The site on this ABC transporter from Bacillaceae poses a mixed chemical problem: its helices and loops place aromatic and aliphatic side chains beside charged ones. A binder, here a nanobody, must cover nonpolar surface while accommodating groups that normally prefer water.

Target sequence: MIEIKNIEMQFNKKVILNDFNLQIEKGDFLGILGTNGGVGGKTTLLKIIMGGMIVPNKGTIIINGEVQHITNYSLQNNMGFVPDHAILYEYLTGEEYLHFVGGMFKVSNERIKKFTETVLKDMGLIDVKDKLIKTYSHGMKQKVSIASSLIHEPKFLLLDEPLTGVDLISGKNIRNFLKQYTENGNTVIITTHLLELAHSICNKIAIIHKGKLAKIINVTDYDLEKLEKEVESIYV

Starting nanobody: EVQLVESGGGLVQAGGSLRLSCAASGSISSILATGWYRQAPGKQRVVVASIFSNGITDYSNSVKGRFTISRDNAKNTVYLQMNSLKPEDTAVYYCWLFTRGLDFYWGQGTQVTVSS

Computed backbone of the complex, before any changes:
């Protein structure tokens, strides 16, 4: 369980989050909706939850009863983060990159090898594992970024706009993978501007407006049309 | 079969500088990346700096602008120049090396203590 309490954050005198409160349960697949942009509250909120990226001006993050902060490395190691513009070492092959990240987390070589083989197969990358990442499409790079965020077996995965600009096949691979990850009892938080995506894979949707939680929706209570109207009424 | 030996640690006042060295010996296959991590008392390991075979460097946000990683391929040695040291930089610093054979190696560490 993640408890987000009274978070305040501003950059260059611009208020990004204003007394933001949200509670996220174990096994949730939460979608955070808002406008796509660099100054939006969605991306900032994910980075605050990670604890090692942005320190909020006020407020507290509590994860499973433990306070998250910049030096709580135990909580940070139980989290994976996938930014909207993945920074990959493009002169490594996909396999080399996954082994590199696994080694940084002190995952055994045997565990890394098994994980890498399984995830590259599941993501449709097994035949190109020995090719340099620089030759990968955007969707292929995104799949490697997601795989690398999971090699240390976190319970929480945070993804910033994970399917924006991704080809159809890679998008299907990613959606199926994330869905299975939550079905195994893990927690996923995505930011997205794609209502159809959020409706199709999330169990809950949090709508941010003017730096505050405007509404939280149980997806099973809404068809896509009703969801669209709800979001439009908030953003008027 | 690769051995890494760190040196250059010690006690320094806040604002001071240290230069760490890590010498690699043994049967070293082609190096993909090498670098440093640190572990403060009671804390988990934190990657500090990395340098890749193509010369690209990467730093944690807490040391960016203060620390510089470099290497001497002829000596199989990697260096960490640490400037503007802070008490929170106090830790054991370990070097690491990653090979094209997909093997990771870690050193035994060198203590850095920054007094206020």
């Amino acid at each position: 369980m993640i408890e987000i309490k009274n978070i305040e954050m501003q950059f260059n005198k611009k208020v990004i989050l204003n007394d933001f409160n949200l509670q996220i349960e174990k096994g949730d697949f939460l979608g955070i909706l808002g406008t796509n942009g660099g100054v939006g509250g969605k991306t900032t909120l994910l980075k605050i939850i990670m604890g090692g990226m942005i320190v909020p001006n006020k407020g507290t993050i509590i994860i499973n009863g433990e306070v998250q902060h910049i030096t709580n490395y135990s909580l940070q190691n139980n989290m994976g983060f996938v930014p909207d513009h993945a920074i990959l070492y493009e002169y490594l092959t996909g396999e080399e990159y996954l082994h590199f990240v696994g080694g940084m987390f002190k995952v055994s070589n045997e565990r890394i090898k098994k994980f890498t083989e399984t995830v590259l197969k599941d993501m449709g990358l097994i035949d190109v594992k020995d090719k340099l990442i620089k030759t990968y499409s955007h969707g292929m790079k995104q799949k490697v970024s997601i795989a690398s965020s999971l090699i240390h077996e976190p319970k929480f995965l945070l993804l910033d706009e994970p399917l924006t600009g991704v080809d159809l096949i890679s998008g299907k691979n990613i959606r199926n993978f994330l869905k299975q990850y939550t079905e195994n009892g893990n927690t996923v938080i995505i930011t997205t501007h794609l209502l159809e995506l959020a409706h199709s894979i999330c169990n809950k949707i949090a709508i941010i407006h003017k730096g505050k939680l405007a509404k939280i929706i149980n997806v099973t209570d809404y068809d896509l049309e009703k969801l669209e109207k709800e979001v439009e009424s908030i953003y008027v | 079969e690769v051995q890494l030996v760190e040196s250059g640690g010690g006690l320094v006042q806040a604002g001071g500088s240290l230069r760490l060295s890590c010498a690699a010996s043994g049967s070293i296959s082609s190096i993909l990346a090498t670098g440093w991590y640190r572990q403060a008392p009671g804390k988990q390991r934190v990657v500090v700096a990395s340098i890749f075979s193509n010369g690209i460097t990467d730093y944690s946000n807490s040391v960016k602008g203060r620390f510089t990683i470099s290497r001497d391929n002829a000596k199989n040695t990697v260096y960490l120049q640490m400037n503007s040291l802070k008490p929170e930089d106090t830790a054991v610093y370990y070097c690491w090396l990653f090979t094209r054979g997909l093997d990771f190696y870690w050193g035994q560490g060198t203590q850095v203590t920054v007094s206020s």

All structures and binding outcomes here are computed predictions, not laboratory measurements. Numbering runs sequentially along each chain, not by an antibody scheme. Residues are the binder's unless marked as the target's. Each trial mutates the reference, the best design so far.

## Trial 1: F98L

F98, in CDR3, lies against target H99 and F100. Does F98L tend to improve or spoil binding?

Result: It tends to improve predicted binding and is carried forward. L98 keeps target F100, while the backbones of L102 and F104 gain hydrogen bonds to target H99 and N109, respectively. The smaller side chain may let the loop settle closer.

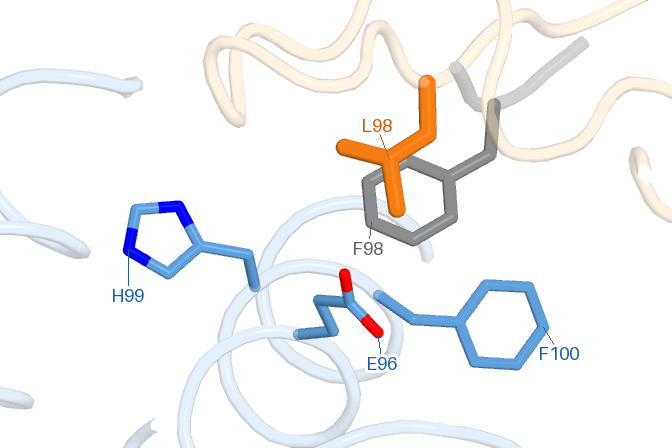
F98L, with the old side chain gray, the new one orange, and target E96, H99 and F100 blue. Here and below, any dashes link polar atoms that lie close in one sampled model; the description keeps to bonds found in a majority of the models.

## Trial 2: R100K+L102K

In CDR3, R100 grazes target E96, and L102 meets target E95, E96 and H99. Compared with the reference, has R100K+L102K improved binding?

Result: No, predicted binding is on a par, and the reference stays. K102 adds a salt bridge to target E95, while K100 has no stable partner. The cost of shedding water may offset the new charge pair.

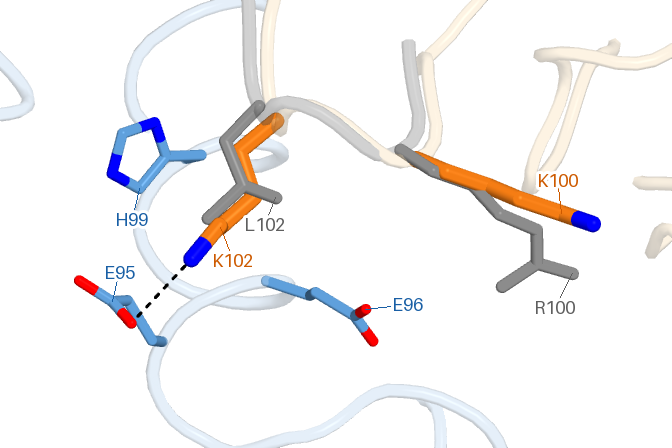
R100K+L102K beside target E95, E96 and H99.

## Trial 3: L32V

L32, in CDR1, touches target L92 and E96. Is L32V likely to hurt the interaction?

Result: No, the modelled interaction stays about the same, and the mutation is not kept. V32 loses target L92, but L98 gains target E96 and F104 gains target F100, perhaps compensating.

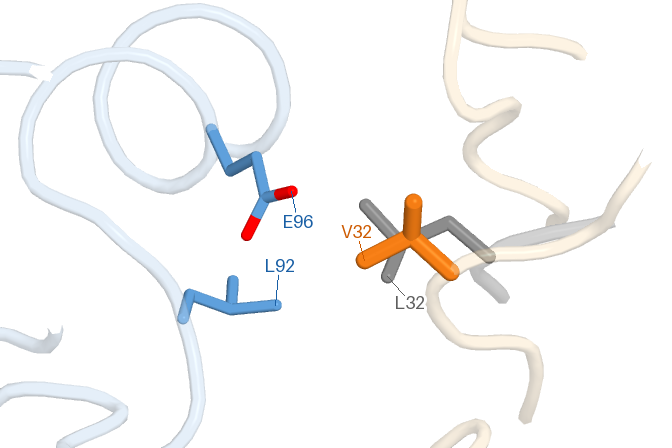
L32V beside target L92 and E96.

## Trial 4: F52Y

F52, in CDR2, rests on target loop residues Y89, Y91 and L92. How does the F52Y variant bind compared with the reference?

Result: It is predicted to bind more weakly and is dropped. Y52 loses target Y91, D58 loses its hydrogen bond to target Y89, and framework residues Q44 and R45 lose contacts. Accommodating the hydroxyl may displace the binder in this background.

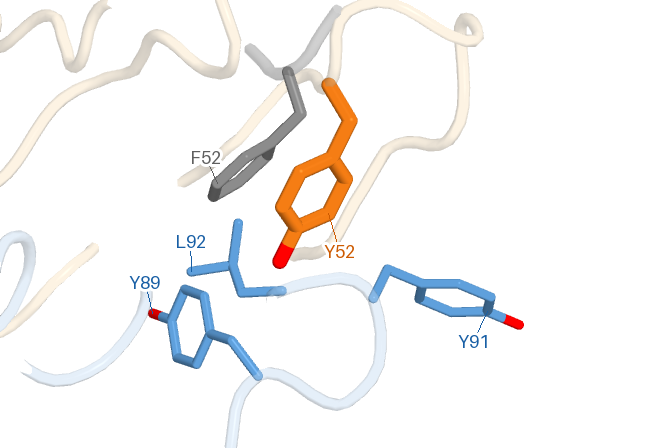
F52Y beside target Y89, Y91 and L92.

## Trial 5: L32V+R100K

L32 contacts target L92 and E96, and R100 only brushes the latter. Does L32V+R100K tend to improve or spoil binding?

Result: It tends to improve computed binding and becomes the reference. V32 retains target E96, with which K100 forms a salt bridge. Y37 reaches target M104, and the K43 backbone hydrogen-bonds to target Y73. Neither mutation helped in its earlier trial, so they may cooperate, with valine leaving room for lysine.

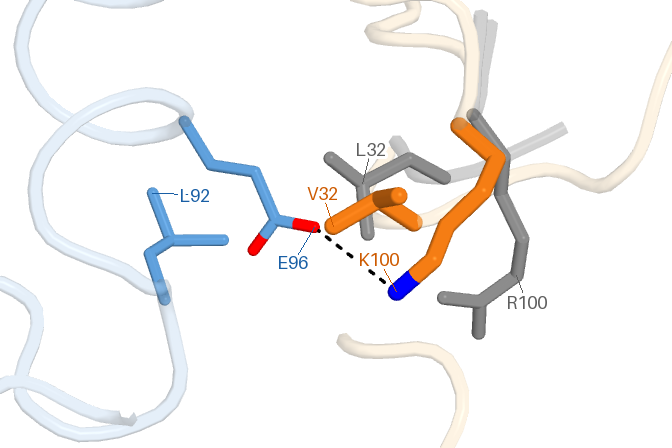
L32V+R100K beside target L92 and E96.

## Trial 6: L98Q

L98 now leans on target E96. Has L98Q improved binding over the reference?

Result: No, predicted binding has declined sharply, so leucine stays. Q98 hydrogen-bonds to the backbone of target E96 and touches target F100, but this probably fails to repay the burial of a polar amide.

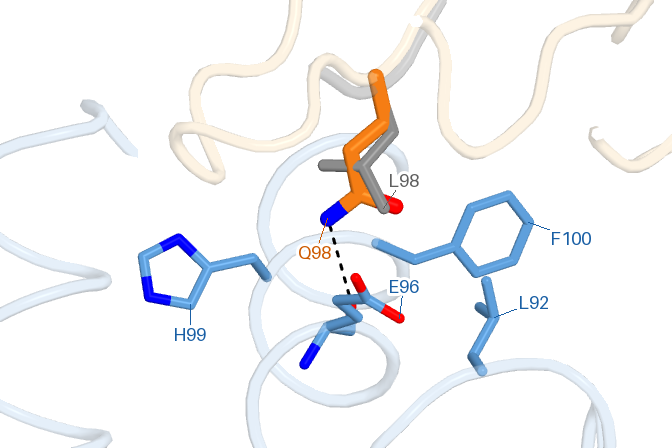
L98Q beside target L92, E96, H99 and F100.

## Trial 7: S29G+A33I+F52Y

In CDR1, S29 has no lasting contact and A33 skims target L92, while F52 in CDR2 covers target Y89, Y91 and L92. Is S29G+A33I+F52Y likely to hurt the interaction?

Result: No, it is predicted to help, and all three mutations are kept. I33 fits against target Y89 and L92, Y52 preserves the ring's contacts, and G29 stays unengaged. Isoleucine plausibly fills a nonpolar gap and makes tyrosine tolerable, but the gain cannot be assigned to one mutation.

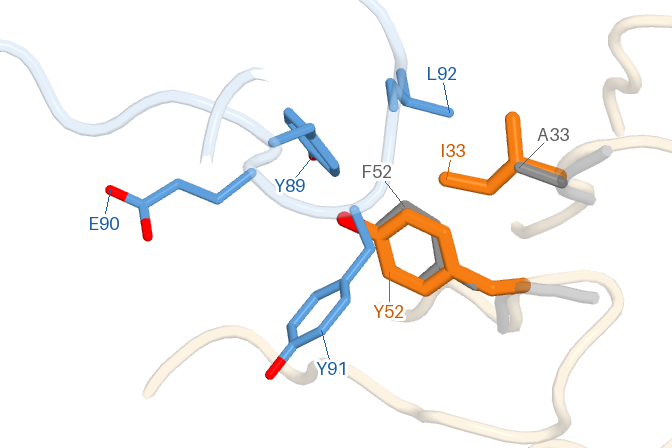
A33I+F52Y beside target Y89, E90, Y91 and L92.

## Trial 8: S50V+I56F+L102I

In CDR2, S50 grazes target Y89 and I56 meets target Y91. L102 spans target E95, E96 and H99. How does S50V+I56F+L102I bind compared with the reference?

Result: It is expected to bind more weakly and is set aside. V50 contacts target Y89, F56 keeps target Y91, and I102 trades target E96 for target K113. These contacts do not clearly explain the decline.

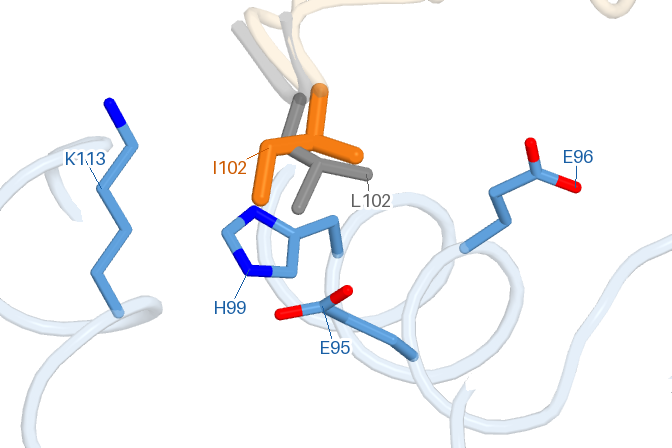
L102I beside target E95, E96, H99 and K113.

## Trial 9: L98Y

L98 sits against target helix residues E96 and H99. Does L98Y tend to improve or spoil binding?

Result: It spoils predicted binding badly and is rejected. Y98 keeps the same partners, but V32 loses target E96, L102 loses target E95, and R45 loses its hydrogen bond to the backbone of target M104. The bulky ring may wedge the surfaces apart.

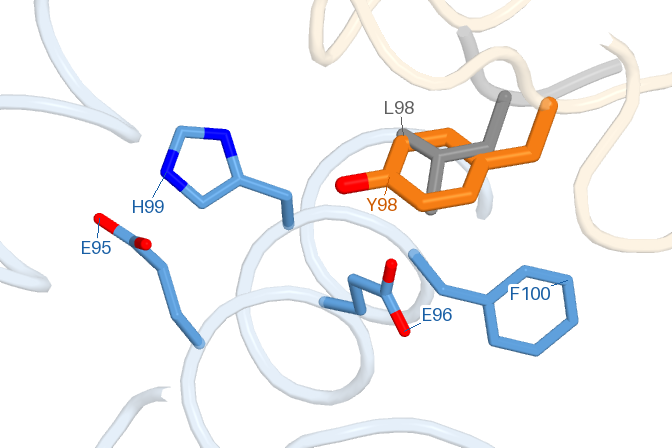
L98Y beside target E95, E96, H99 and F100.

## Trial 10: Y52M+L102I

Y52 covers target Y89, Y91 and L92, and L102 lies along target E95, E96 and H99. Has Y52M+L102I improved binding over the reference?

Result: No, computed binding has declined steeply, and the reference stands. M52 retains only target Y91, and I102 again loses target E96. Both the missing ring and the altered branching may contribute.

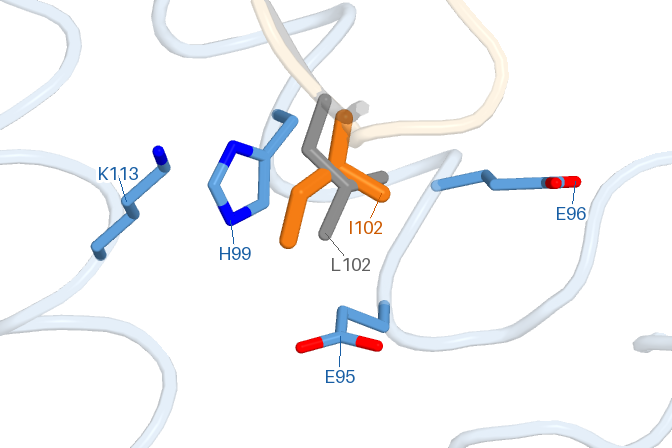
L102I beside target E95, E96, H99 and K113.

## Trial 11: L98A+D103S

L98 touches target E96 and H99, and D103, also in CDR3, hydrogen-bonds to target N109. Is L98A+D103S likely to hurt the interaction?

Result: Yes, it is predicted to hurt greatly and is discarded. Neither new side chain holds a contact, probably because both are too short. A renewed salt bridge from K100 to target E96 does not rescue the design.

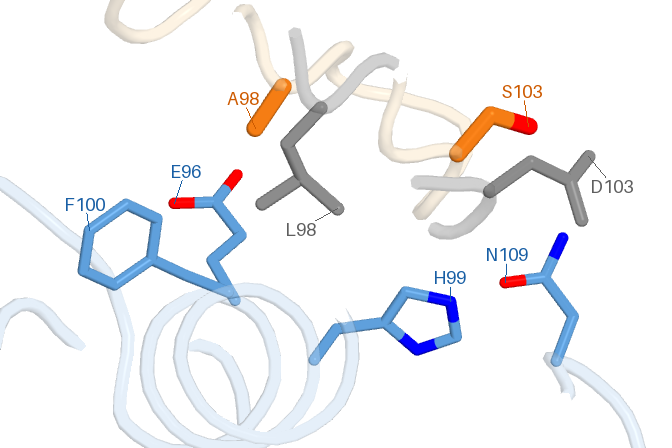
L98A+D103S beside target E96, H99, F100 and N109.

## Trial 12: V32K+L98Y

V32 and L98 both meet target E96, and L98 also meets target H99. How does V32K+L98Y bind compared with the reference?

Result: It is modelled to bind far more weakly and is not kept. K32 forms a salt bridge with target E96 and Y98 hydrogen-bonds to that residue's backbone, but the L102 backbone loses its bond to target H99. The added polar contacts apparently cannot offset tyrosine's bulk.

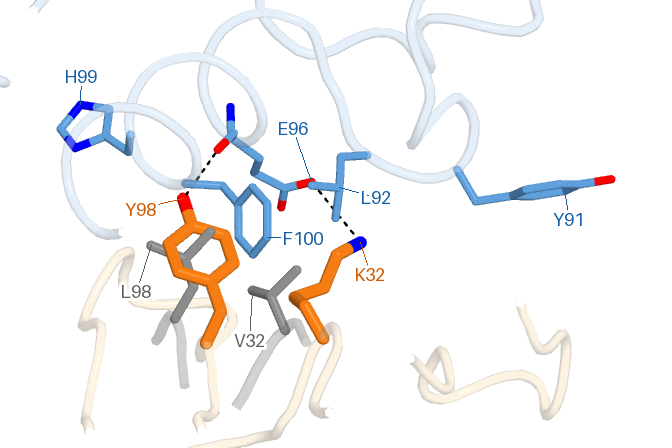
V32K+L98Y beside target L92, E96, H99 and F100.

## Trial 13: S50L+L98K

S50 lightly touches target Y89, while L98 contacts target E96 and H99. Does S50L+L98K tend to improve or spoil binding?

Result: It spoils predicted binding severely, leaving the reference unchanged. L50 meets target Y89 and K98 forms a salt bridge with target E96, but the binder shifts, separating V32 from target E96 and I33 from target Y89. Buried charge at 98 or crowding at 50 could be responsible.

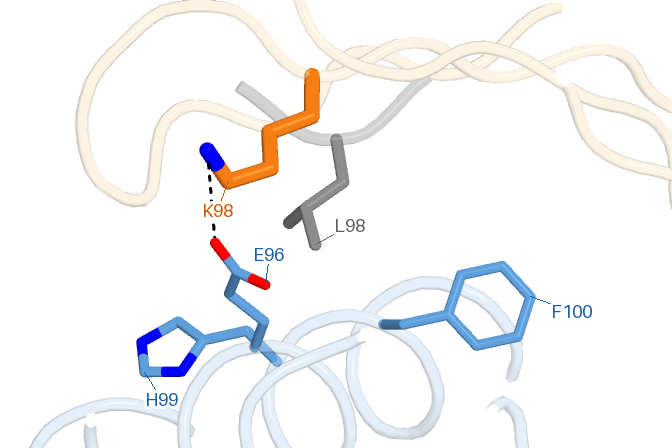
L98K beside target E96, H99 and F100.

## Trial 14: Y52V+L98I+F104L

Y52 covers target Y89, Y91 and L92, and L98 meets target E96 and H99. F104, in CDR3, rests on target F100, G103 and M104. Has Y52V+L98I+F104L improved binding over the reference?

Result: No, expected binding has declined greatly, and the mutations are dropped. V52 scarcely reaches target Y91, I98 switches to target F100, and L104 keeps only target G103, losing its backbone bond to target N109. Removing both rings probably leaves gaps, though no mutation is isolated.

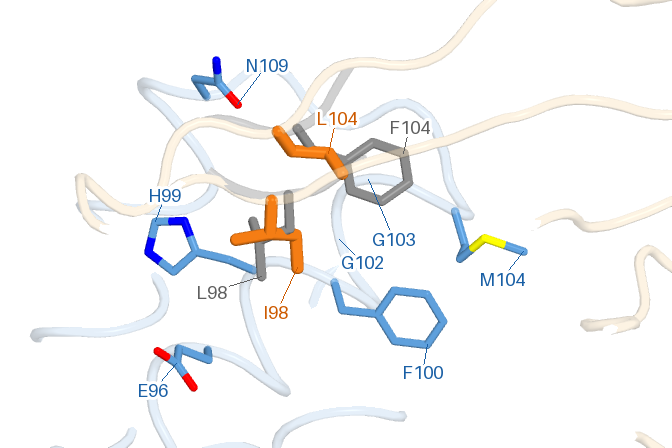
L98I+F104L beside target E96, H99, F100, G103, M104 and N109.

## What the predictions favor

The best design comes from trial 7. It carries S29G+L32V+A33I+F52Y+F98L+R100K and is predicted to bind far better than the start, with a confidently modelled interface.

Final nanobody: EVQLVESGGGLVQAGGSLRLSCAASGSIGSIVITGWYRQAPGKQRVVVASIYSNGITDYSNSVKGRFTISRDNAKNTVYLQMNSLKPEDTAVYYCWLLTKGLDFYWGQGTQVTVSS

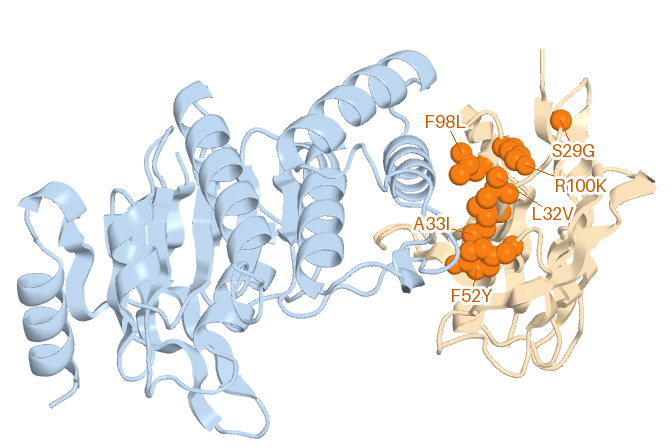
The final complex, with the target pale blue, the binder pale orange, and side chains that differ from the start as orange spheres.

At the target's Y89, Y91 and L92 loop, the predictions favor an aromatic ring at binder position 52, flanked by nonpolar I33 and I56. Tyrosine fares well there only alongside S29G+A33I in the later background. Near target E96, they favor V32 together with K100, although the lysine's salt bridge does not persist in the final model.

Along the target helix from E95 to M104, the clearest preference is for medium-sized, nonpolar leucine at binder position 98. The best design also keeps leucine at 102, phenylalanine at 104, and D103 bonded to target N109, though these are varied only in combinations. W96 and framework residues Y37, R45 and W106 add contacts whose importance is untested.

The predictions disfavor aromatic or polar replacements for L98, and combinations that shorten it, charge it or remove the rings at 52 and 104. Here, a new salt bridge or hydrogen bond seems a poor trade for a close nonpolar fit.